Scientist: The target is the ribonuclease P protein component from Polynucleobacter.

Target sequence: MRAVPRVVNASLFKQQQEKDRKASNQLARSFSLSDANLIRSILAQKPSNTKHLAIHTLAGESGIALTVPKKLAKRAIDRNRIKRLMRESYRQNLLNLEGQLVVLRLRKKIGESSSGKLRERERRQIKEQLFNQVSLGK

Starting binder: DDDDKYDRIFNETFLKFLKRLEEVERSVKDEKERERAKREILNEFLTFLRFWERFLDEDGDDEDLFKFFKSFQ

This is the structural model for those sequences.
């Protein structure tokens, strides 16, 4: 049976963030005033690539979009764990990421080892990658 | 590496959406029209994200990419 691709939880997360975002509307106004410079600054910083992840930022309403394809994470438990880590990392950094749609994308295969010890190390590496990239905001 | 190819395709597509946002910000002077156009571009990008996961999950090829991008222009 073909599984329906898990697209992005952005709409659900955006609803939760809309309540918080109304109090923090300042970044959206700043983007409007200097959008060309902001876009060039984002592009000059390159998408933040790590070994397993790519992080893209698109100015606009605050939100998160996740892409964790089955081709790159065959086991559902691995996909769900990575998505949870991605959402938690975003939650912990809301103020730094206000006014931006943050796309968190798995870019390399994971979970290929049969060793649970090696898969746990891989998961810890991904958690560290998320913490370093998302917590810095840029 | 196939992972690197897909990474490049995603990055190029993302850049196109950023350029479209920049063009709207530059060329659309009315605030309401500008915000509507930007939201439309964002919705198209979210549609691309759904396609992207499906494309990879189903071992899609260049024809599938072409068909998808043709539907946006």
């Amino acid at each position: 049976m073909r599984a329906v691709p898990r697209v992005v939880n952005a709409s659900l997360f955006k609803q939760q963030q809309e309540k918080d975002r109304k109090a923090s509307n300042q970044l959206a106004r700043s983007f409007s005033l200097s959008d060309a410079n902001l876009i060039r600054s984002i592009l000059a910083q390159k998408p933040s690539n790590t070994k397993h992840l790519a992080i893209h930022t698109l100015a606009g309403e605050s939100g998160i979009a996740l892409t964790v394809p089955k081709k790159l994470a065959k086991r559902a438990i691995d996909r769900n764990r990575i998505k949870r880590l991605m959402r938690e990392s975003y939650r912990q950094n809301l103020l730094n990421l206000e006014g931006q749609l943050v796309v968190l994308r798995l870019r390399k295969k994971i979970g290929e080892s049969s060793s649970g010890k090696l898969r746990e190390r891989e998961r810890r590496q991904i958690k560290e990658q998320l913490f370093n990239q998302v917590s810095l905001g840029k | 590496d196939d992972d690197d190819k897909y990474d490049r395709i995603f990055n190029e597509t993302f850049l196109k959406f950023l350029k479209r946002l920049e063009e709207v910000e530059r060329s659309v002077k009315d605030e309401k029209e500008r915000e509507r156009a930007k939201r439309e571009i964002l919705n198209e990008f979210l549609t691309f994200l759904r396609f992207w996961e499906r494309f990879l999950d189903e071992d899609g090829d260049d024809e599938d990419l072409f068909k998808f991008f043709k539907s946006f222009q």

Colleague: All the structures and binding effects here come from a predictive model, not from laboratory measurement.

Scientist: The first candidate is F10Y/E25Q. In the binder's first helix, Phe10 rests on target His56 and Arg105, and Glu25 touches target Asp35.

Colleague: It is predicted to bind more weakly, so the starting design remains the current lead. The model cannot place it reliably, leaving no contacts to explain why.

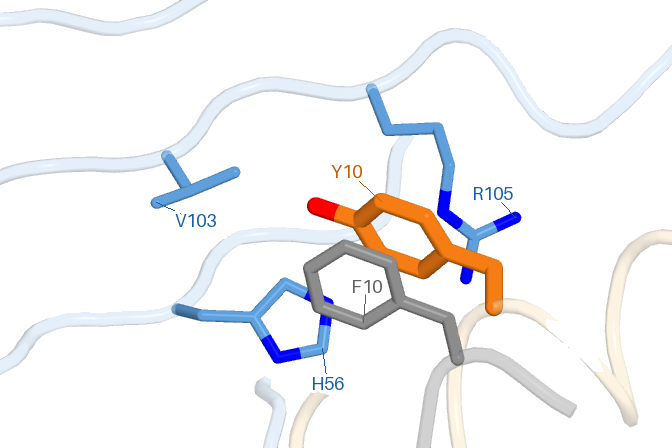
F10Y beside target His56, Val103 and Arg105, with the old side chain gray, the new one orange and target residues blue. Dashes in these pictures mark polar contacts in a single prediction; the discussion ignores those that don't recur across predictions.

Scientist: What about D3E/L42V? Asp3 touches target Lys108, while Leu42, in the second helix, lies against target Leu58.

Colleague: The predicted effect is positive, and this becomes the current lead. The binder shifts, and Glu3 forms a salt bridge with target Lys108 and a hydrogen bond to the Lys109 backbone. Val42 only grazes target Leu101. Glutamate's extra reach may suit that basic loop, though either substitution could contribute.

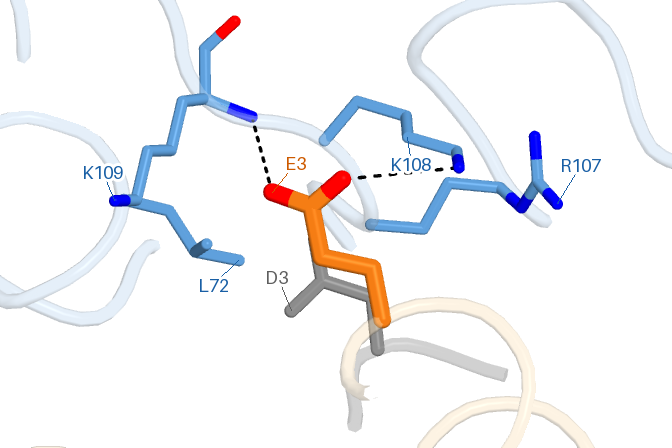
D3E with target Leu72, Arg107, Lys108 and Lys109.

Scientist: Next is D1S/L18Q/K19R. Asp1 pairs with target Lys108, Leu18 contacts target Gln45 and Leu58, and Lys19 has no lasting partner.

Colleague: This is predicted to bind more tightly and takes over as the current lead. In a shifted pose, Gln18 hydrogen-bonds to the backbone of target Gln45, while Ser1 and Arg19 make no stable contact. An amide may suit a site with accessible backbone, but its contribution isn't isolated.

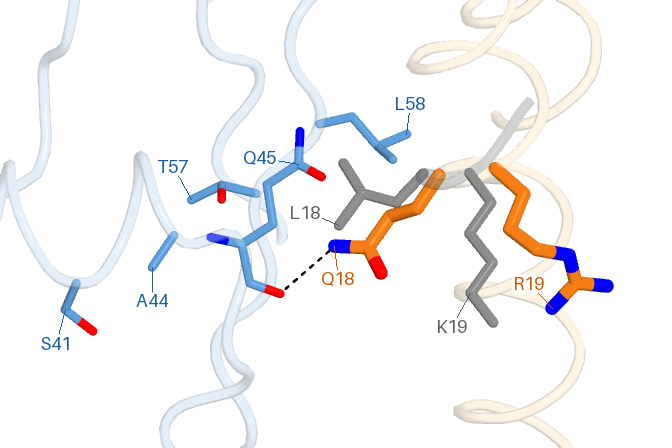
L18Q/K19R with target Ala44, Gln45, Thr57 and Leu58.

Scientist: And K38Q/L46M/R50I, all in the second helix? Lys38 touches target Gly60, Leu46 meets target Val8, and Arg50 lies on target Ala10 and Phe13.

Colleague: The combination is predicted to be deleterious. The binder moves, Gln38 loses contact, Met46 brushes target Ala65 and Leu101, and Ile50 hardly reaches Ala10. Looser packing along this helix may be the cost.

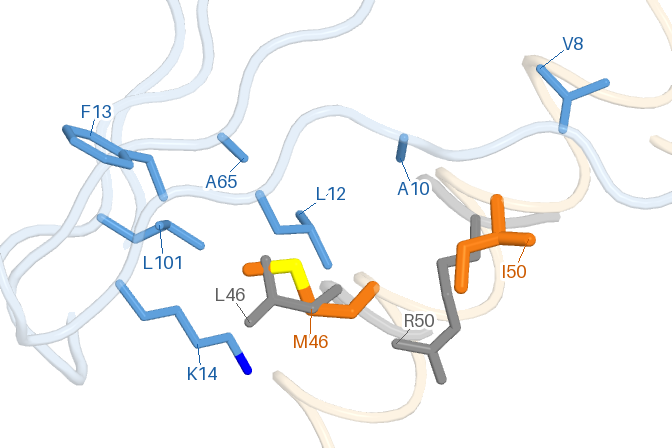
L46M/R50I with target Val8, Ala10, Phe13, Ala65 and Leu101.

Scientist: How does Q18L/L21Y/L46F fare? Gln18 bonds to the backbone of target Gln45, Leu21 touches target Leu58, and Leu46 touches target Val8.

Colleague: It is predicted to bind more weakly. Leu18 and Tyr21 meet target Leu58, Tyr21 also hydrogen-bonds to target Gly60 and Glu61, and Phe46 reaches target Leu101. But the pose changes, and binder Phe14 and Phe45 leave Leu58. The new contacts may displace more useful ones.

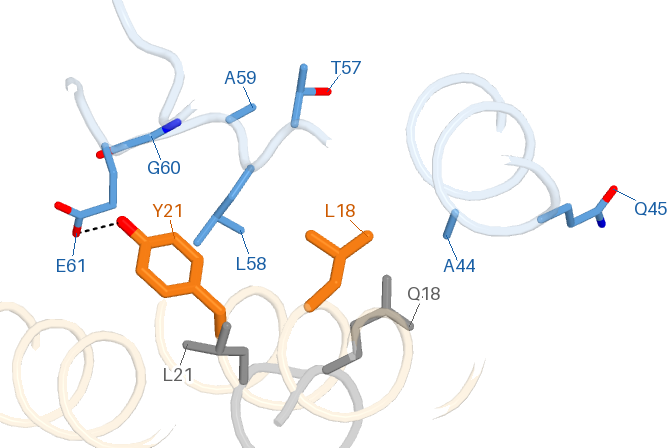
L21Y/Q18L with target Gln45, Leu58, Gly60 and Glu61.

Scientist: Consider E3W/E53I. Glu3 engages target Lys108 and Lys109. Glu53, in the second helix, hydrogen-bonds to target Thr67 and the Val68 backbone and touches Pro69.

Colleague: The predicted effect is strongly negative, and no dependable pose emerges. Both carboxylates give way to hydrophobic side chains, which plausibly removes polar anchors from both helices.

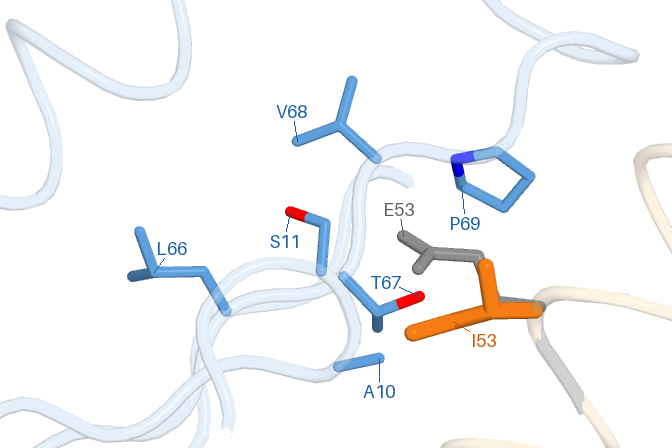
E53I, laid onto the earlier design's pose, with target Thr67, Val68 and Pro69.

Scientist: Then Y6D/L21V, in the first helix. Tyr6 leans on target Lys71, and Leu21 on target Leu58.

Colleague: This pair is predicted to be beneficial and gives us a new current lead. Asp6 forms a salt bridge with Lys71, Val21 fits against target Leu58 and Ala59, and binder Phe17 joins them on Leu58. Charge pairing and a more compact side chain could both help.

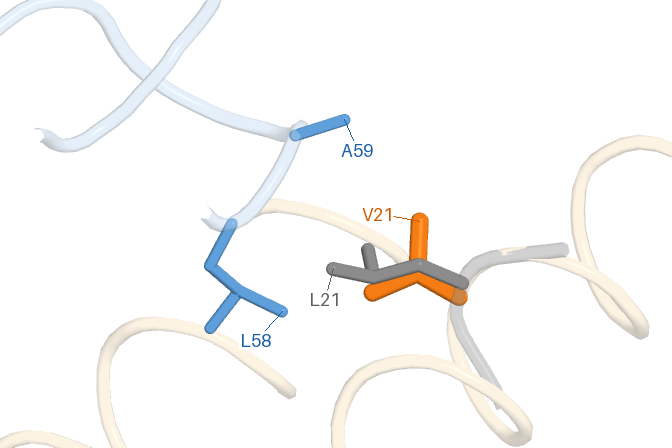
L21V with target Leu58 and Ala59.

Scientist: What happens with D30S/E53Q? Asp30, in the loop between the helices, has no regular target partner. Glu53 touches and hydrogen-bonds to target Thr67.

Colleague: Binding is predicted to be weaker. Ser30 stays unengaged and Gln53 keeps the hydrogen bond, although the binder shifts. Each substitution removes a negative charge, which may matter against such a basic target.

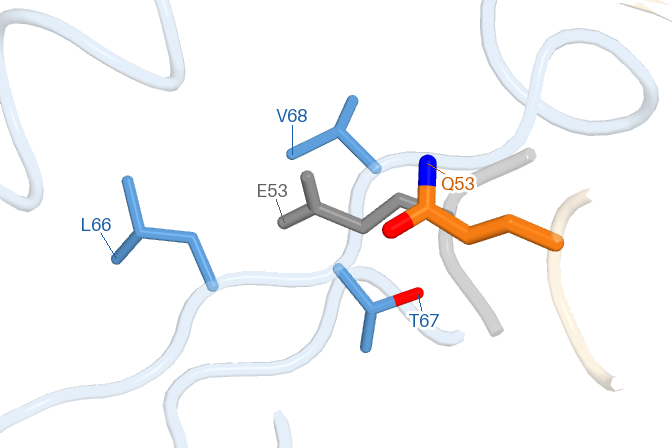
E53Q, with the old binder laid onto the new pose, beside target Leu66, Thr67 and Val68.

Scientist: And K5F/L49I? Lys5 makes no consistent target contact, and Leu49 sits on target Thr67.

Colleague: That is predicted to be neutral, so the current lead stays. Phe5 finds no partner. Ile49 keeps Thr67 and adds target Val103, while binder Phe45 loses target Val103 and Leu101. The packing seems merely redistributed.

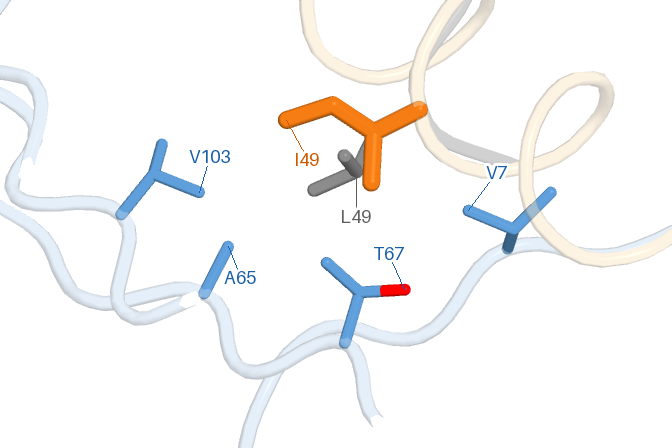
L49I, with the old binder laid onto the new pose, beside target Ala65, Thr67 and Val103.

Scientist: Now F14W/L46F. Phe14 covers the target strand at His56, Thr57 and Leu58, while Leu46 just skims target Ala65 and Leu101.

Colleague: It is predicted to bind much more weakly. Trp14 adds target Val103 and Phe46 rests on Leu101, but binder Phe17, Gln18 and Val42 lose contacts along target Thr57 to Gly60. The larger rings may hold their neighbors away from the surface.

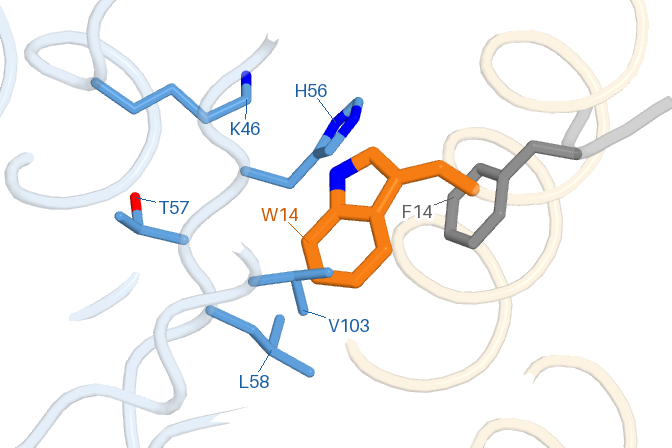
F14W with target His56, Thr57, Leu58 and Val103.

Scientist: What of E3F/D57S? Glu3 nestles against target Leu72, Lys108 and Lys109, bonding to the Lys109 backbone. Asp57 touches target Lys70 and hydrogen-bonds to the backbone there and at Lys71.

Colleague: The predicted effect is negative. In a shifted pose, Phe3 contacts target Lys71, Leu72 and Lys109, while Ser57 scarcely reaches Lys71. The backbone hydrogen bonds from both positions disappear, and ring packing apparently cannot compensate.

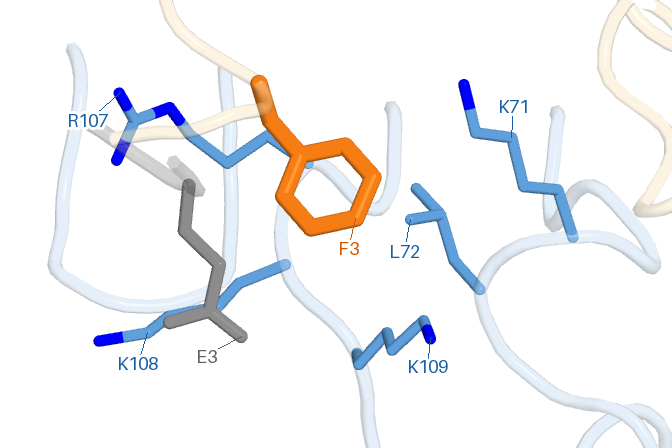
E3F with target Lys71, Leu72, Lys108 and Lys109.

Scientist: Take E3R/N11D. Glu3 has those same partners, and Asn11 hydrogen-bonds to target Arg105.

Colleague: This is predicted to be deleterious. Asp11 gains a salt bridge with Arg105, but Arg3 only brushes target Arg107. The binder moves, and its Asp4 and Asp6 lose their salt bridges. Repulsion between Arg3 and the basic loop is plausible, though Asp11 may share responsibility.

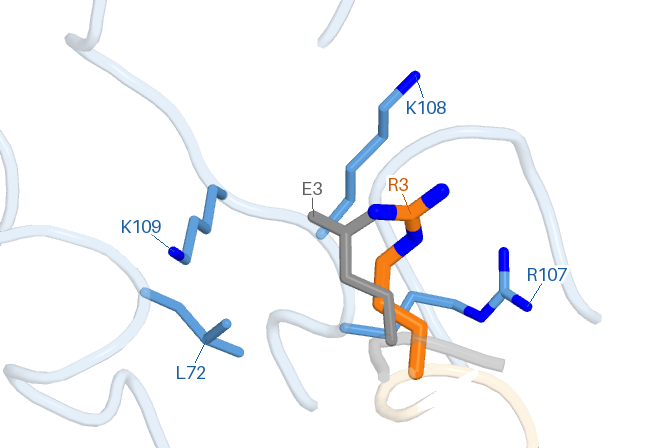
E3R with target Leu72, Arg107, Lys108 and Lys109.

Scientist: How about D4V/F10M? Asp4 pairs with target Lys108, and Phe10 lies across target His56 and Arg105.

Colleague: Predicted binding is far weaker. Val4 has no stable partner, and Met10 retains only Arg105. Binder Leu49 and Glu53 also lose their hold on target Thr67. Giving up a salt bridge and a flat ring together may loosen the wider interface.

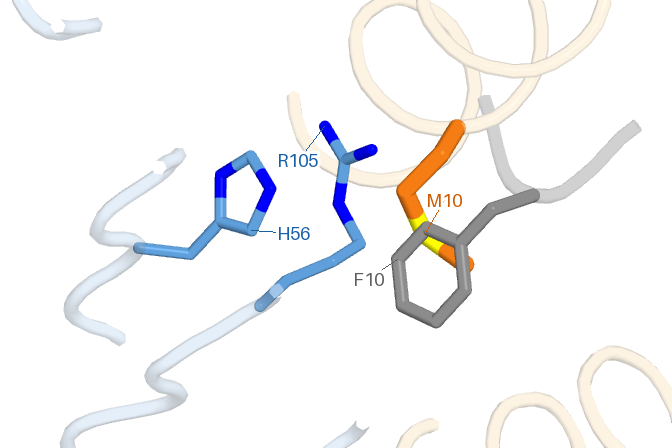
F10M with target His56 and Arg105.

Scientist: Next, F14L/R50I. Phe14 spans target His56 to Leu58, and Arg50 touches target Pro5.

Colleague: The pair is predicted to be neutral, and the current lead is unchanged. Leu14 keeps His56 and Leu58, while Ile50 meets target Ala10. Binder Asp4 and Asn11 lose polar contacts as Gln18 and Val42 gain packing. Position 14 seems to tolerate a smaller hydrophobic residue.

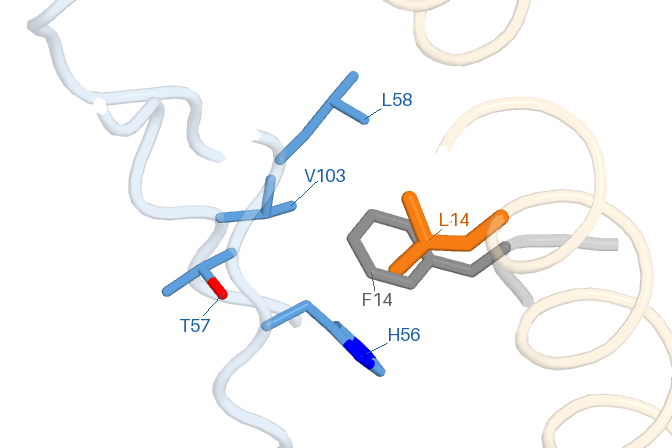
F14L with target His56, Thr57, Leu58 and Val103.

Scientist: And E3Y/Q18F? Glu3 sits against target Leu72, Lys108 and Lys109, and Gln18 now hydrogen-bonds to the backbone of target Thr57.

Colleague: The predicted effect is strongly negative. The binder repositions, with Tyr3 on target Thr67 and Pro69, and Phe18 on target Ser62, Gly63, Leu94 and Leu97. The lost backbone hydrogen bonds may have helped keep the first helix in register.

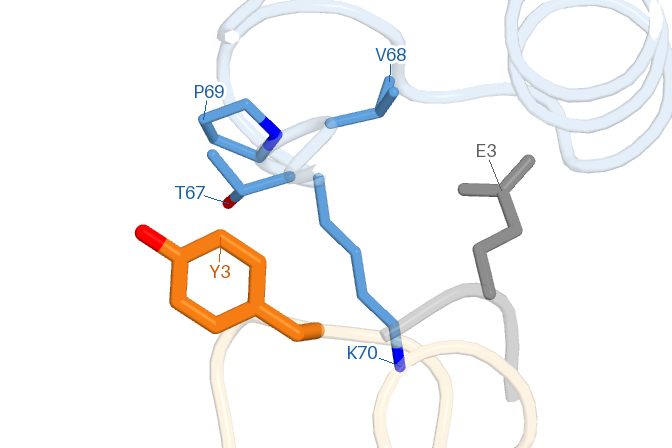
E3Y, with the old binder laid onto the new pose, beside target Thr67, Val68 and Pro69.

Scientist: What about N11D/W52Q? Asn11 bonds to target Arg105, while Trp52 lightly touches target Thr67, Pro69 and Arg105.

Colleague: It is predicted to bind far more weakly, with no trustworthy pose to explain the drop. Trp52 might support the binder's fold, but Asp11 has now appeared in two weaker candidates, so neither substitution can be singled out.

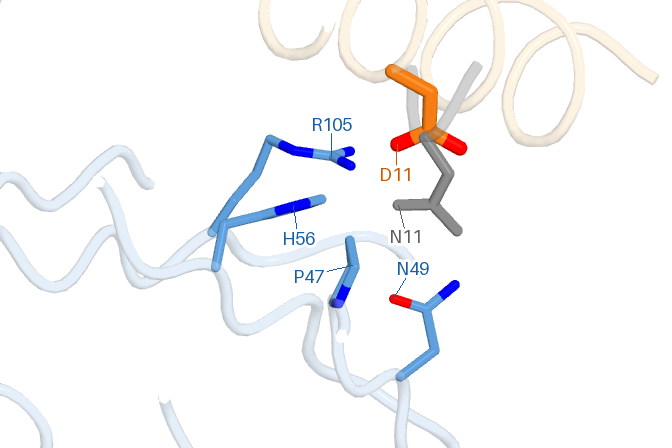
N11D with target Pro47, Asn49, His56 and Arg105.

Scientist: Then K38R/R50E. Lys38 rests on target Gly60, and Arg50 on target Pro5.

Colleague: Predicted binding is essentially unchanged, so the current lead stands. Arg38 keeps Gly60, Glu50 has no lasting partner, and binder Phe17 and Val42 slip off target Leu58. The Pro5 contact looks dispensable, and extra negative charge evidently doesn't guarantee a gain.

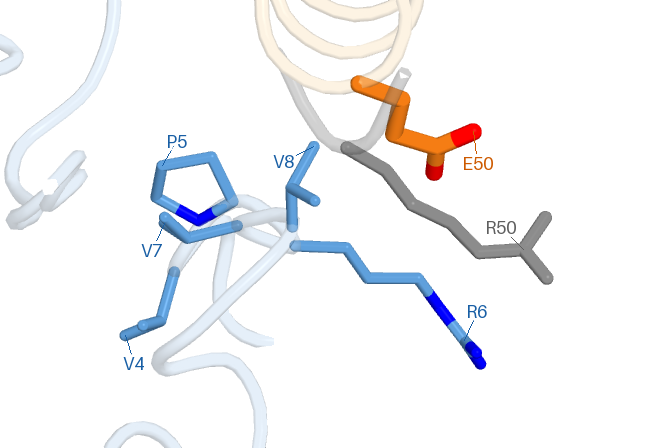
R50E with target Val4, Pro5 and Arg6.

Scientist: How does V42E/L46N do? Val42 contacts target Leu58 and Gly60, and Leu46 grazes target Ala65 and Leu101.

Colleague: It is predicted to be highly deleterious, and the model settles on no reliable pose. Glu42 would bring a charge against hydrophobic Leu58, near acidic target Glu61, and asparagine tends to destabilize helices. Either could matter.

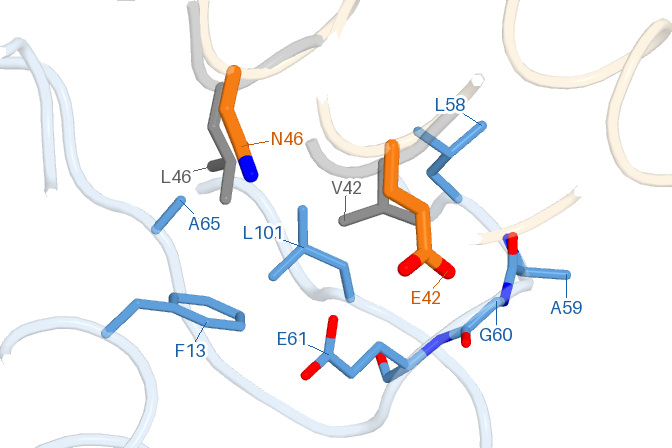
V42E/L46N, laid onto the earlier design's pose, with target Leu58, Gly60, Glu61, Ala65 and Leu101.

Scientist: And L15E/L46R/G60A? Binder Leu15 and Gly60 have no steady partners, and Leu46 makes that light contact with target Ala65 and Leu101.

Colleague: The predicted effect is neutral, leaving the current lead in place. Glu15 and Ala60 remain unengaged, while Arg46 forms a salt bridge with target Glu61. Position 46 can apparently hold a long charged side chain, though without a net gain here.

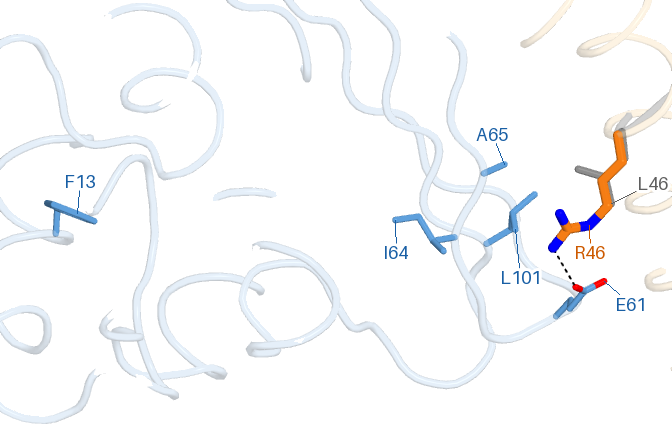
L46R with target Glu61, Ala65 and Leu101.

Scientist: Which design comes out best overall?

Colleague: The one carrying D1S/D3E/Y6D/L18Q/K19R/L21V/L42V. It is predicted to bind much more tightly than the start, with a confidently modelled interface.

Its sequence: SDEDKDDRIFNETFLKFQRRVEEVERSVKDEKERERAKREIVNEFLTFLRFWERFLDEDGDDEDLFKFFKSFQ

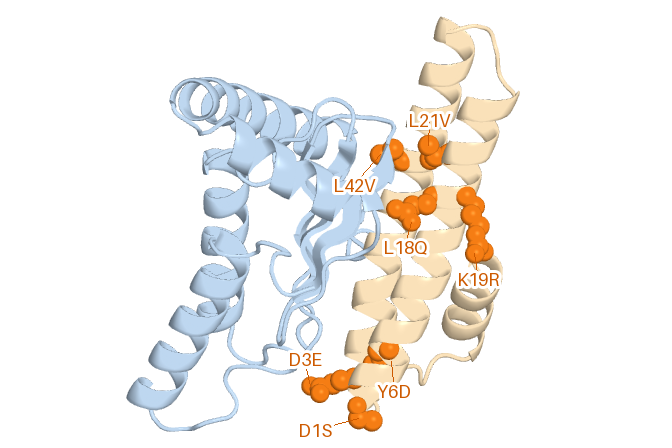
The whole final complex, with the target pale blue, the binder pale orange and side chains that differ from the start as orange spheres.

Scientist: So what does this target want from a binder?

Colleague: The predictions favor a hydrophobic center flanked by acidic residues. Binder Phe14, Phe17, Val21, Val42 and Phe45 gather around target Leu58, while Phe10 covers target His56 and Arg105. Valine suits positions 21 and 42, and leucine at 14 or isoleucine at 49 appears tolerable.

Binder Glu3, Asp4, Asp6, Asp7 and Asp59 face the target's basic Lys71, Arg105, Arg107, Lys108 and Lys109. Hydrogen bonds run from binder Asn11 to target Arg105 and from Glu53 to target Thr67, while Gln18 and Asp57 bond to target backbone.

The predictions argue against aromatic or positive residues at position 3, added bulk at 14, 21 or 46, a charge at 42, and giving up Phe10, Asn11 or the acids at 4, 53 and 57. Since every candidate combines substitutions, these single-position preferences remain inferences.